# Designing a minibinder against a polyketide cyclase

The target is a polyketide cyclase from Lysinibacillus.

Target sequence: MSGKLPDIVKTITLNAPIEKVWDTVATAEKIASWFMPNDFQPIEGHEFTIQSPFGPSPCKVERVDAPHFLRFAWDEDGWFVTFELKEVGEQTEFTLTHGGWKEASHIIPKANAATEAIRTKMDGGWTMIIHHKLKEIAEA

Starting binder sequence: SEERRRRLRLYRRLSRVFRRRREEVLEGFDWEFAWAFFSDPELLRRLVRRTGENIEEYSDEEVLRVAREVWREYERR

Computed backbone of the complex, before any changes:
């Protein structure tokens, strides 16, 4: 039994109140400005599409606990993403998890590439997004 | 609106090019390049200025070449 690759977990403290951070990460227009075009709605069971460089990604909102938690399934290879928000004084601690990774050698059909290669790119991409575009929009 | 429909057509065209060339896009710095066109409307606007609205008539190679030129110029700024 080979091990599945671990979740990607990114945490940042944002200088903004929780309600503003929630709006930044749970509103389709805001998500599009730091992530990708989409028709997300923060409603459990809502199916939506993210327009990705490798084609449209079907998604489904699995859980919403506003303004603290959001989980959605992403694409067709078992991925999920969660956003967790906690108040820390007047700031917000935001944690993004991207999980559902399979074994390193598993070929992701949409990408025609090994899971380890894709996860490595996503890990770096999430860091860049969170520390730049997301932070800028949330703190604006 | 017609602008939203045009943007969706451009996204579909770009994603088709990236899918056909995904090894080339994924192995280098090109991953961030591909995501940028989907997350920054300015890059998409610059691409359209160079190709016109008939991007569908360009070959995949021509689209990718022009997109890389746009990205290189944008990144330099």
């Amino acid at each position: 039994m080979s091990g599945k690759l671990p979740d990607i977990v990114k945490t940042i403290t944002l200088n903004a109140p929780i309600e503003k951070v929630w709006d930044t990460v749970a509103t389709a227009e805001k998500i599009a400005s730091w992530f990708m075009p989409n028709d997300f709605q923060p409603i459990e069971g809502h199916e939506f599409t993210i327009q990705s460089p490798f084609g449209p990604s079907p998604c489904k909102v699995e859980r919403v606990d506003a303004p603290h938690f959001l989980r959605f399934a992403w694409d067709e290879d078992g991925w999920f993403v969660t956003f967790e928000l906690k108040e820390v004084g007047e700031q917000t601690e935001f944690t993004l998890t991207h999980g559902g990774w399979k074994e390193a050698s598993h070929i992701i059909p949409k990408a025609n590439a090994a899971t380890e290669a894709i996860r490595t790119k996503m890990d770096g991409g999430w860091t860049m997004i969170i520390h730049h575009k997301l932070k800028e929009i949330a703190e604006a | 609106s017609e602008e939203r429909r045009r943007r969706l057509r451009l996204y579909r065209r770009l994603s088709r090019v990236f899918r056909r060339r995904r090894e080339e896009v994924l192995e280098g710095f090109d991953w961030e390049f591909a995501w940028a066109f989907f997350s920054d409307p300015e890059l998409l606007r610059r691409l359209v200025r160079r190709t016109g609205e008939n991007i569908e008539e360009y070959s995949d190679e021509e689209v990718l070449r022009v997109a890389r030129e746009v990205w290189r110029e944008y990144e330099r700024r």

All structures and binding effects here come from computation, not measurement.

## Trial 1: glutamate in place of Arg22, arginine in place of Glu23

In the binder's first helix, Arg22 touches target Ala111 and Asn112, hydrogen-bonding to the former's backbone. Glu23 has no steady partner. What does swapping their charges do?

Result: The swap is expected to hurt, and its pose is uncertain. An acid may suit that backbone poorly, though either replacement could be responsible. The starting design remains the template, the best so far.

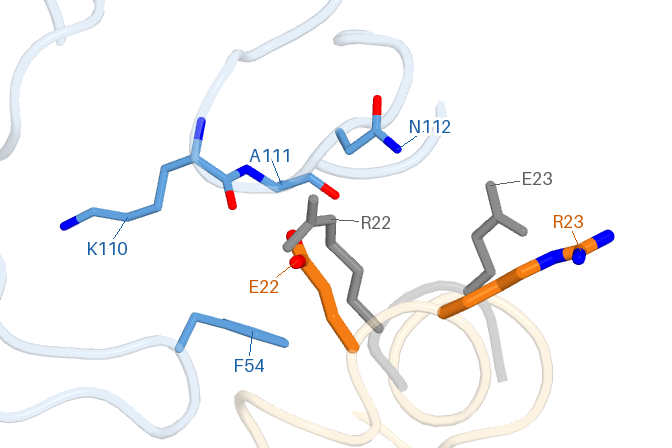
Glu22 and Arg23 (orange) replace the old side chains (gray) near target Lys110, Ala111 and Asn112 (blue). Throughout, dashed lines are the polar contacts of just the one model drawn; the text follows the consensus of the predictions, so the two can differ.

## Trial 2: leucine in place of Tyr11, phenylalanine in place of Trp31

Tyr11, in the first helix, rests on target Pro37. Trp31, in the second, meets target Phe54 and Lys121. How do smaller, nonpolar residues fare?

Result: Predicted affinity is higher, and both enter the template. Those contacts persist, Phe31 adds target Met122, and binder Ser15 hydrogen-bonds to the target backbone at Pro53 and Gly55. Either smaller residue may allow a closer fit.

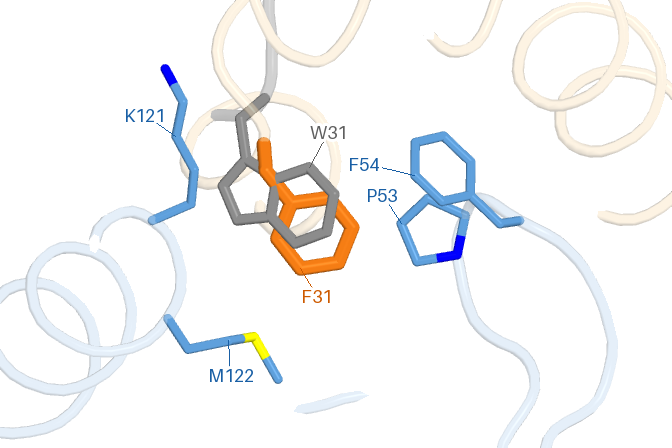
Phenylalanine in place of Trp31, with target Phe54, Lys121 and Met122.

## Trial 3: glutamate in place of Asp40

Asp40, in a binder loop, grazes target Lys133. Does a longer acid matter?

Result: The replacement is predicted to be harmless but no better, so the template stands. Glu40 forms a salt bridge with Lys133, perhaps worth little because water competes for both charges.

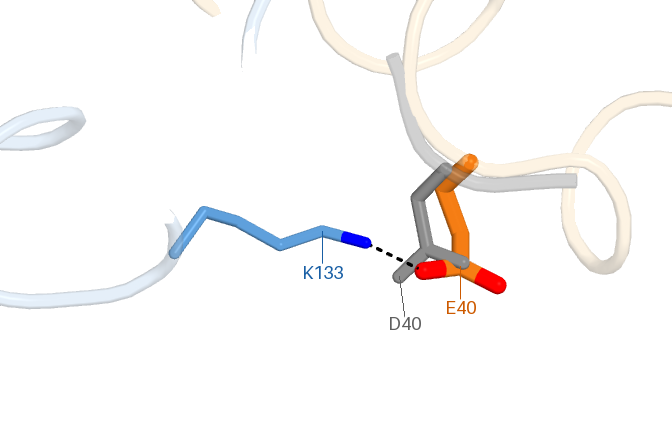
Glutamate in place of Asp40, with target Lys133.

## Trial 4: glutamate in place of Arg7, tyrosine in place of Phe31

Arg7, in the first helix, brushes target Ala32 and Pro37, while Phe31 lies against target Phe54, Lys121 and Met122. What follows from reversing a charge and adding a hydroxyl?

Result: The predicted loss is large, and neither is kept. No reliable pose emerges. Burying a hydroxyl among nonpolar groups may be costly, but Glu7 could also contribute.

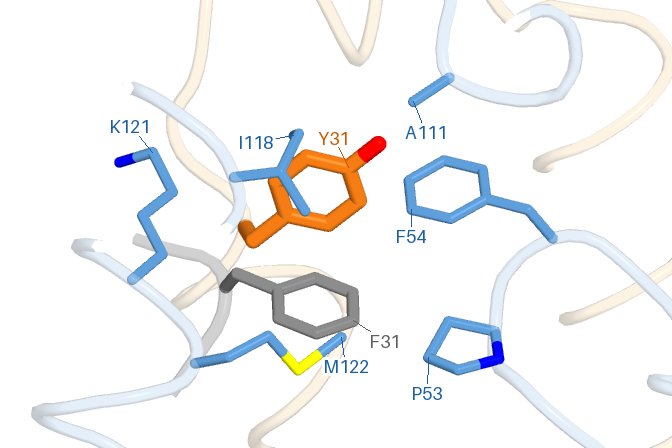
Tyrosine in place of Phe31, with target Phe54, Lys121 and Met122.

## Trial 5: alanine in place of Phe38

Phe38, in the second helix, covers target Gln51, Ser52 and Pro53. How does a methyl group compare?

Result: The variant scores far below the template and cannot be placed with confidence. The ring probably supplies important packing, and it stays.

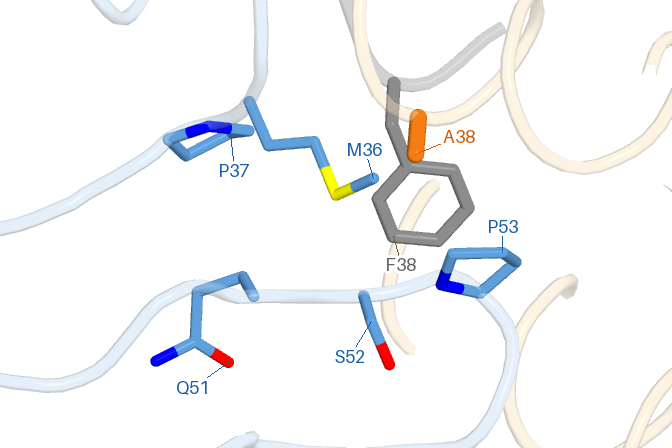
Alanine in place of Phe38, with target Gln51, Ser52 and Pro53.

## Trial 6: valine in place of Leu11, aspartate in place of Glu23, glutamate in place of Leu26

Along the first helix, Leu11 touches target Pro37 and Glu23 skims target Asn112. Leu26 contacts target Phe54 and Ile118, its backbone hydrogen-bonding to Lys121. What do these replacements do together?

Result: Predicted affinity is much lower, the pose is unresolved, and the template stays. Charge against a hydrophobic patch is a plausible cause, although Glu26 is not tested alone.

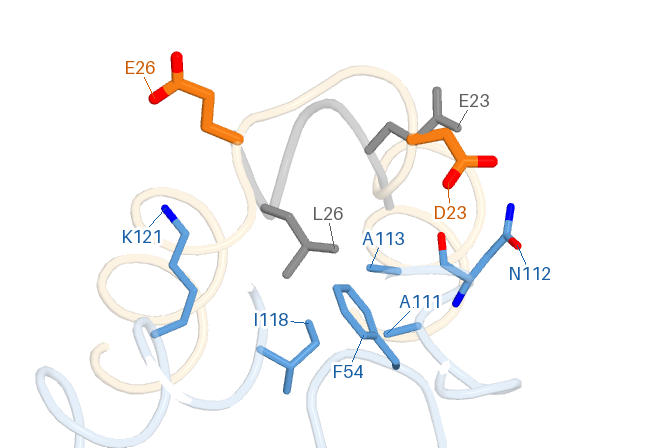
Replacements Glu26 and Asp23, overlaid on the template's pose, with target Phe54, Asn112 and Ile118.

## Trial 7: alanine in place of Leu8

Leu8, early in the first helix, leans on target Pro37. What does trimming it do?

Result: Trimming is predicted to be harmful and leaves the pose in doubt. Alanine is probably too short to cover the proline, and Leu8 stays.

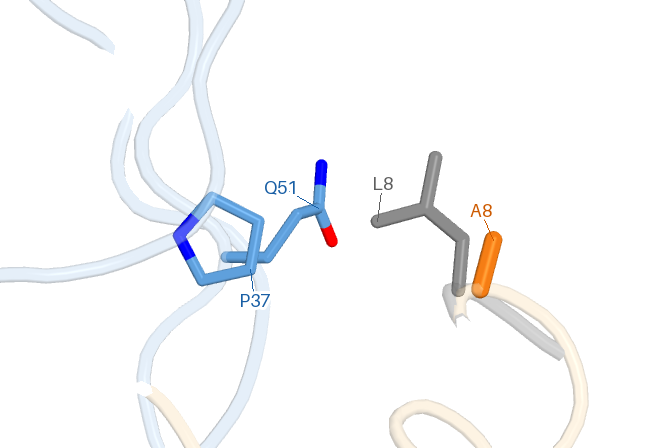
Alanine in place of Leu8, with target Pro37 and Gln51.

## Trial 8: leucine in place of Arg19, phenylalanine in place of Leu26, glutamine in place of Trp35

In the first helix, Arg19 meets target Phe54 and Gly55, and Leu26 meets target Phe54 and Ile118. Trp35, in the second, nestles among target Phe35, Met36, Trp126, Ile129 and their neighbours. How does this combination fare?

Result: It scores about level with the template and is not adopted. Leu19 and Phe26 still touch target Phe54. Gln35 packs less widely but hydrogen-bonds to the target backbone at Trp34 and Phe35, while binder Phe31 reaches target Gly125 and Ile129. Gains and losses may cancel.

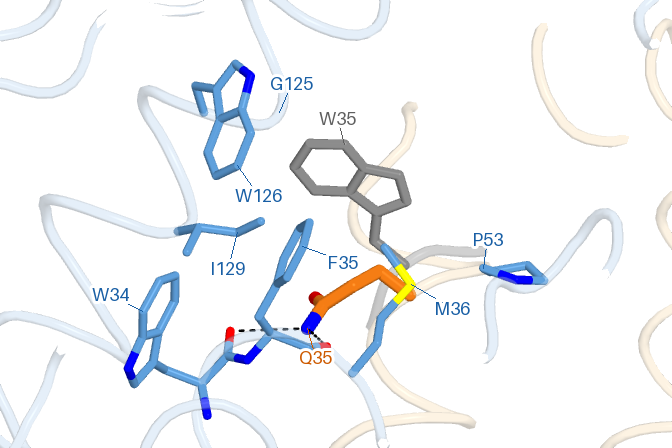
Glutamine in place of Trp35, with target Trp34, Phe35, Met36 and Ile129.

## Trial 9: leucine in place of Phe38, threonine in place of Ser39

Phe38 lies along target Gln51 to Pro53, and neighbouring Ser39 touches target Phe35. What do branched side chains do here?

Result: They are expected to hurt badly, give no dependable pose, and are dropped. Leucine may not match a flat ring's packing, and threonine may strain the helix.

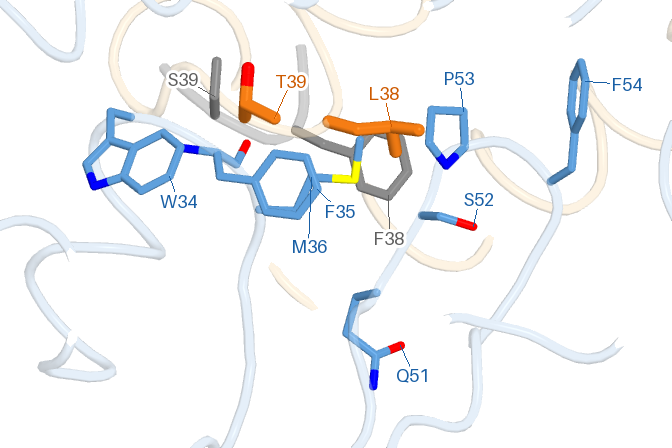
Replacements Leu38 and Thr39, overlaid on the template's pose, with target Phe35, Gln51 and Pro53.

## Trial 10: glutamate in place of Leu26, arginine in place of Glu27

Leu26 sits against target Phe54 and Ile118, while Glu27, in the following binder loop, has no lasting contact. How does this charged pair compare?

Result: It scores far below the template, without a trustworthy pose, and is discarded. Glu26 is shared with trial 6, strengthening the suspicion that this patch disfavors an acid.

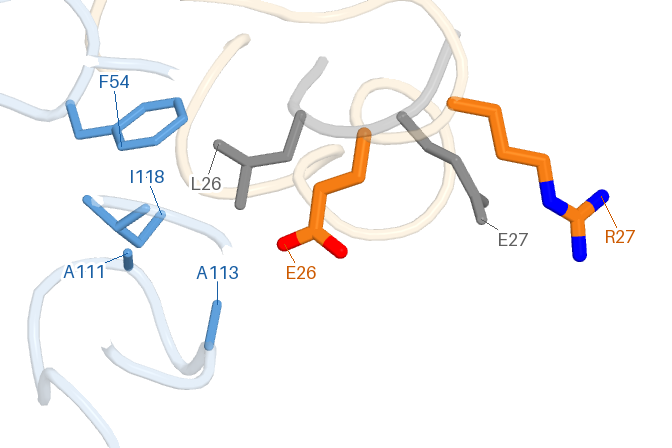
Replacements Glu26 and Arg27, overlaid on the template's pose, with target Phe54 and Ile118.

## Trial 11: aspartate in place of Phe38

What happens when a small acid replaces the ring on target Gln51, Ser52 and Pro53?

Result: A large predicted loss follows, with no clear placement, so Phe38 remains. Aspartate offers little packing surface and is probably costly to strip of water.

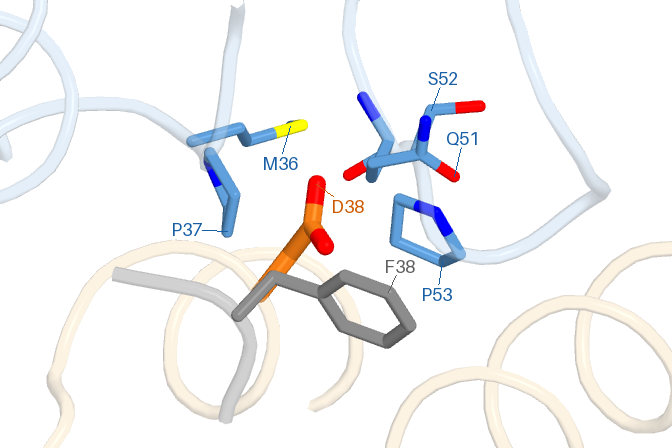
Aspartate in place of Phe38, overlaid on the template's pose, with target Gln51, Ser52 and Pro53.

## Trial 12: arginine in place of Phe38

Arginine is long, with a flat, positive tip. How does it handle the ring's contacts with target Gln51 to Pro53?

Result: Predicted affinity is far lower, the pose is doubtful, and the template is unchanged. The variants at this position together suggest a need for an uncharged aromatic ring.

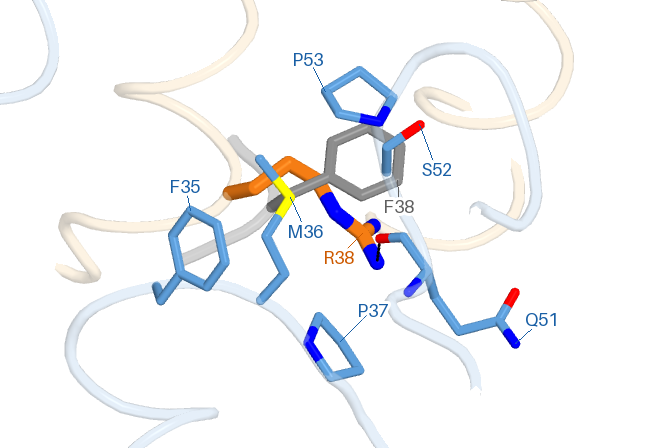
Arginine in place of Phe38, with target Gln51, Ser52 and Pro53.

## Trial 13: tyrosine in place of Ser39, glutamate in place of Asp40

Where the second helix ends, Ser39 contacts target Phe35 and Asp40 just reaches target Lys133. What does enlarging both do?

Result: The pair is predicted to be helpful and joins the template. Tyr39 spreads over target Trp34, Phe35 and Lys133, and Glu40 makes a salt bridge to that lysine. Since Glu40 alone changes little, the ring's packing probably drives the gain.

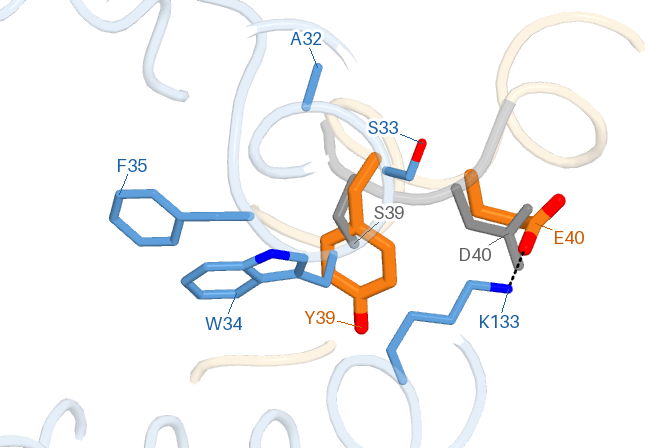
Replacements Tyr39 and Glu40, with target Trp34, Phe35 and Lys133.

## Trial 14: alanine in place of Arg22, glycine in place of Phe29, phenylalanine in place of Leu47

Arg22 touches target Phe54, Ala111 and Asn112. Phe29, starting the second helix, grazes target Lys121, and Leu47, in the third, has no steady target contact. What is the net effect?

Result: This is a predicted gain, and the variant becomes the template. Ala22 retains target Phe54 and Ala111, while contacts at positions 29 and 47 are unchanged. Binder Arg12 now hydrogen-bonds to target Gln51, and binder Arg19 to the backbone of target Lys110 instead of Phe54. The first helix may settle better, but no single replacement can be credited.

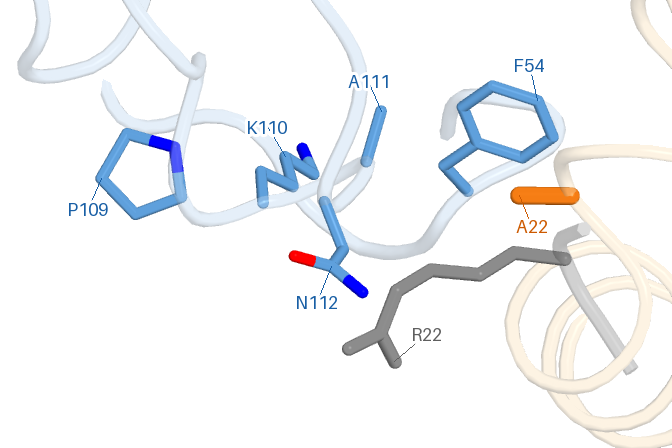
Alanine in place of Arg22, with target Phe54, Lys110 and Ala111.

## Trial 15: tyrosine in place of Gly29

Gly29 makes only glancing contact with target Lys121. Does adding a ring matter?

Result: Tyrosine is expected to hurt, so Gly29 stays. The Tyr29 backbone hydrogen-bonds to target Lys121, and the contacts do not explain the loss.

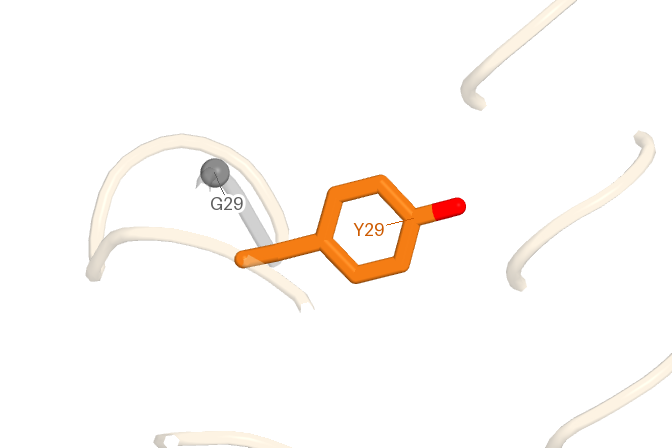
Tyrosine in place of Gly29, with no target residue close enough to draw.

## Trial 16: methionine in place of Phe33

Phe33, in the second helix, has no consistent target contact. What does a flexible side chain do there?

Result: The variant scores above the template and takes over. Met33 has no steady target partner either, so the contacts leave this gain unexplained.

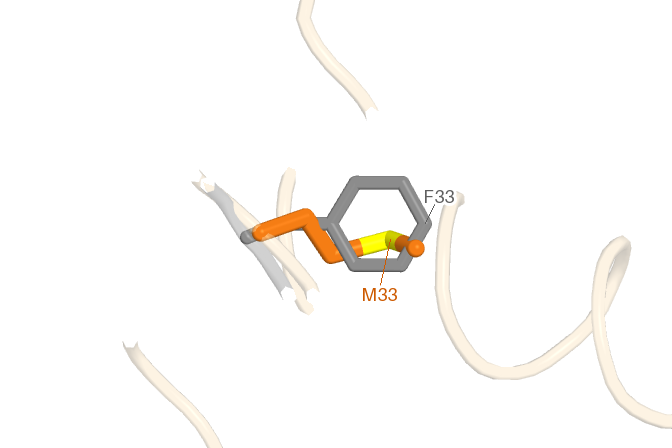
Methionine in place of Phe33, with no target residue near enough to show.

## Trial 17: lysine in place of Arg12, isoleucine in place of Phe18

In the first helix, Arg12 hydrogen-bonds to target Gln51, and Phe18 rests on target Pro53 and Phe54. How do another base and another hydrophobic residue fare?

Result: Predicted affinity is much lower, and neither is kept. Lys12 scarcely reaches Gln51, while Ile18 keeps the ring's partners. Binder Arg19 and Ala22 lose target Lys110 and Ala111, respectively, suggesting that either replacement or both shift the helix.

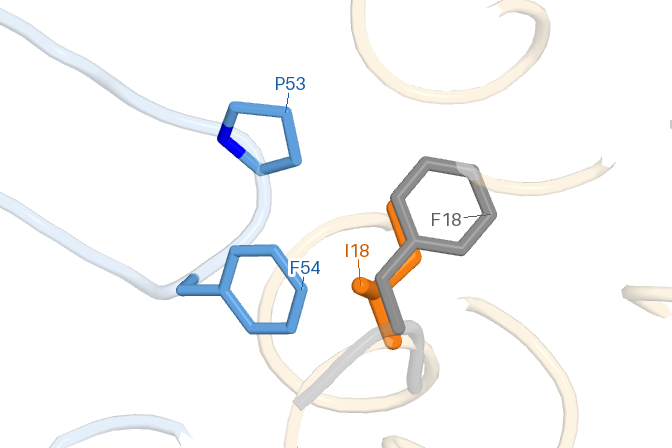
Isoleucine in place of Phe18, with target Pro53 and Phe54.

## What this target wants from a binder

The best design comes from trial 16 and scores far above the start, with a confidently predicted interface. It carries Leu11, Ala22, Gly29, Phe31, Met33, Tyr39, Glu40 and Phe47.

Final binder sequence: SEERRRRLRLLRRLSRVFRRRAEEVLEGGDFEMAWAFFYEPELLRRFVRRTGENIEEYSDEEVLRVAREVWREYERR

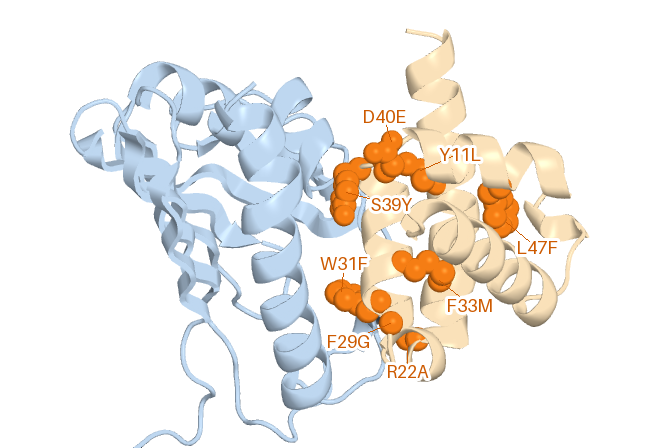
The final complex, with the target pale blue, the binder pale orange and side chains that differ from the start as orange spheres.

The predictions favor a largely hydrophobic face across the first two helices. The clearest preference is for aromatic Phe38, over target Pro37 and Gln51 to Pro53, supported by Leu8 on that same Pro37. Binder Phe18, Leu26 and Phe31 gather around target Phe54. Trp35 lies against target Met36 and Trp126, though glutamine is tolerated there in one combination, and the ring of Tyr39 covers target Trp34 and Phe35.

Around this face, the favored design has a small residue at position 22, hydrogen bonds from Arg12 and Arg19, and a Glu40 salt bridge that adds little alone. The predictions argue against small or charged residues at binder position 38, alanine at 8 and tyrosine at 29. Less certainly, because they appear only in combinations, they also disfavor glutamate at 22 or 26, tyrosine at 31, leucine at 38, and lysine at 12 paired with isoleucine at 18.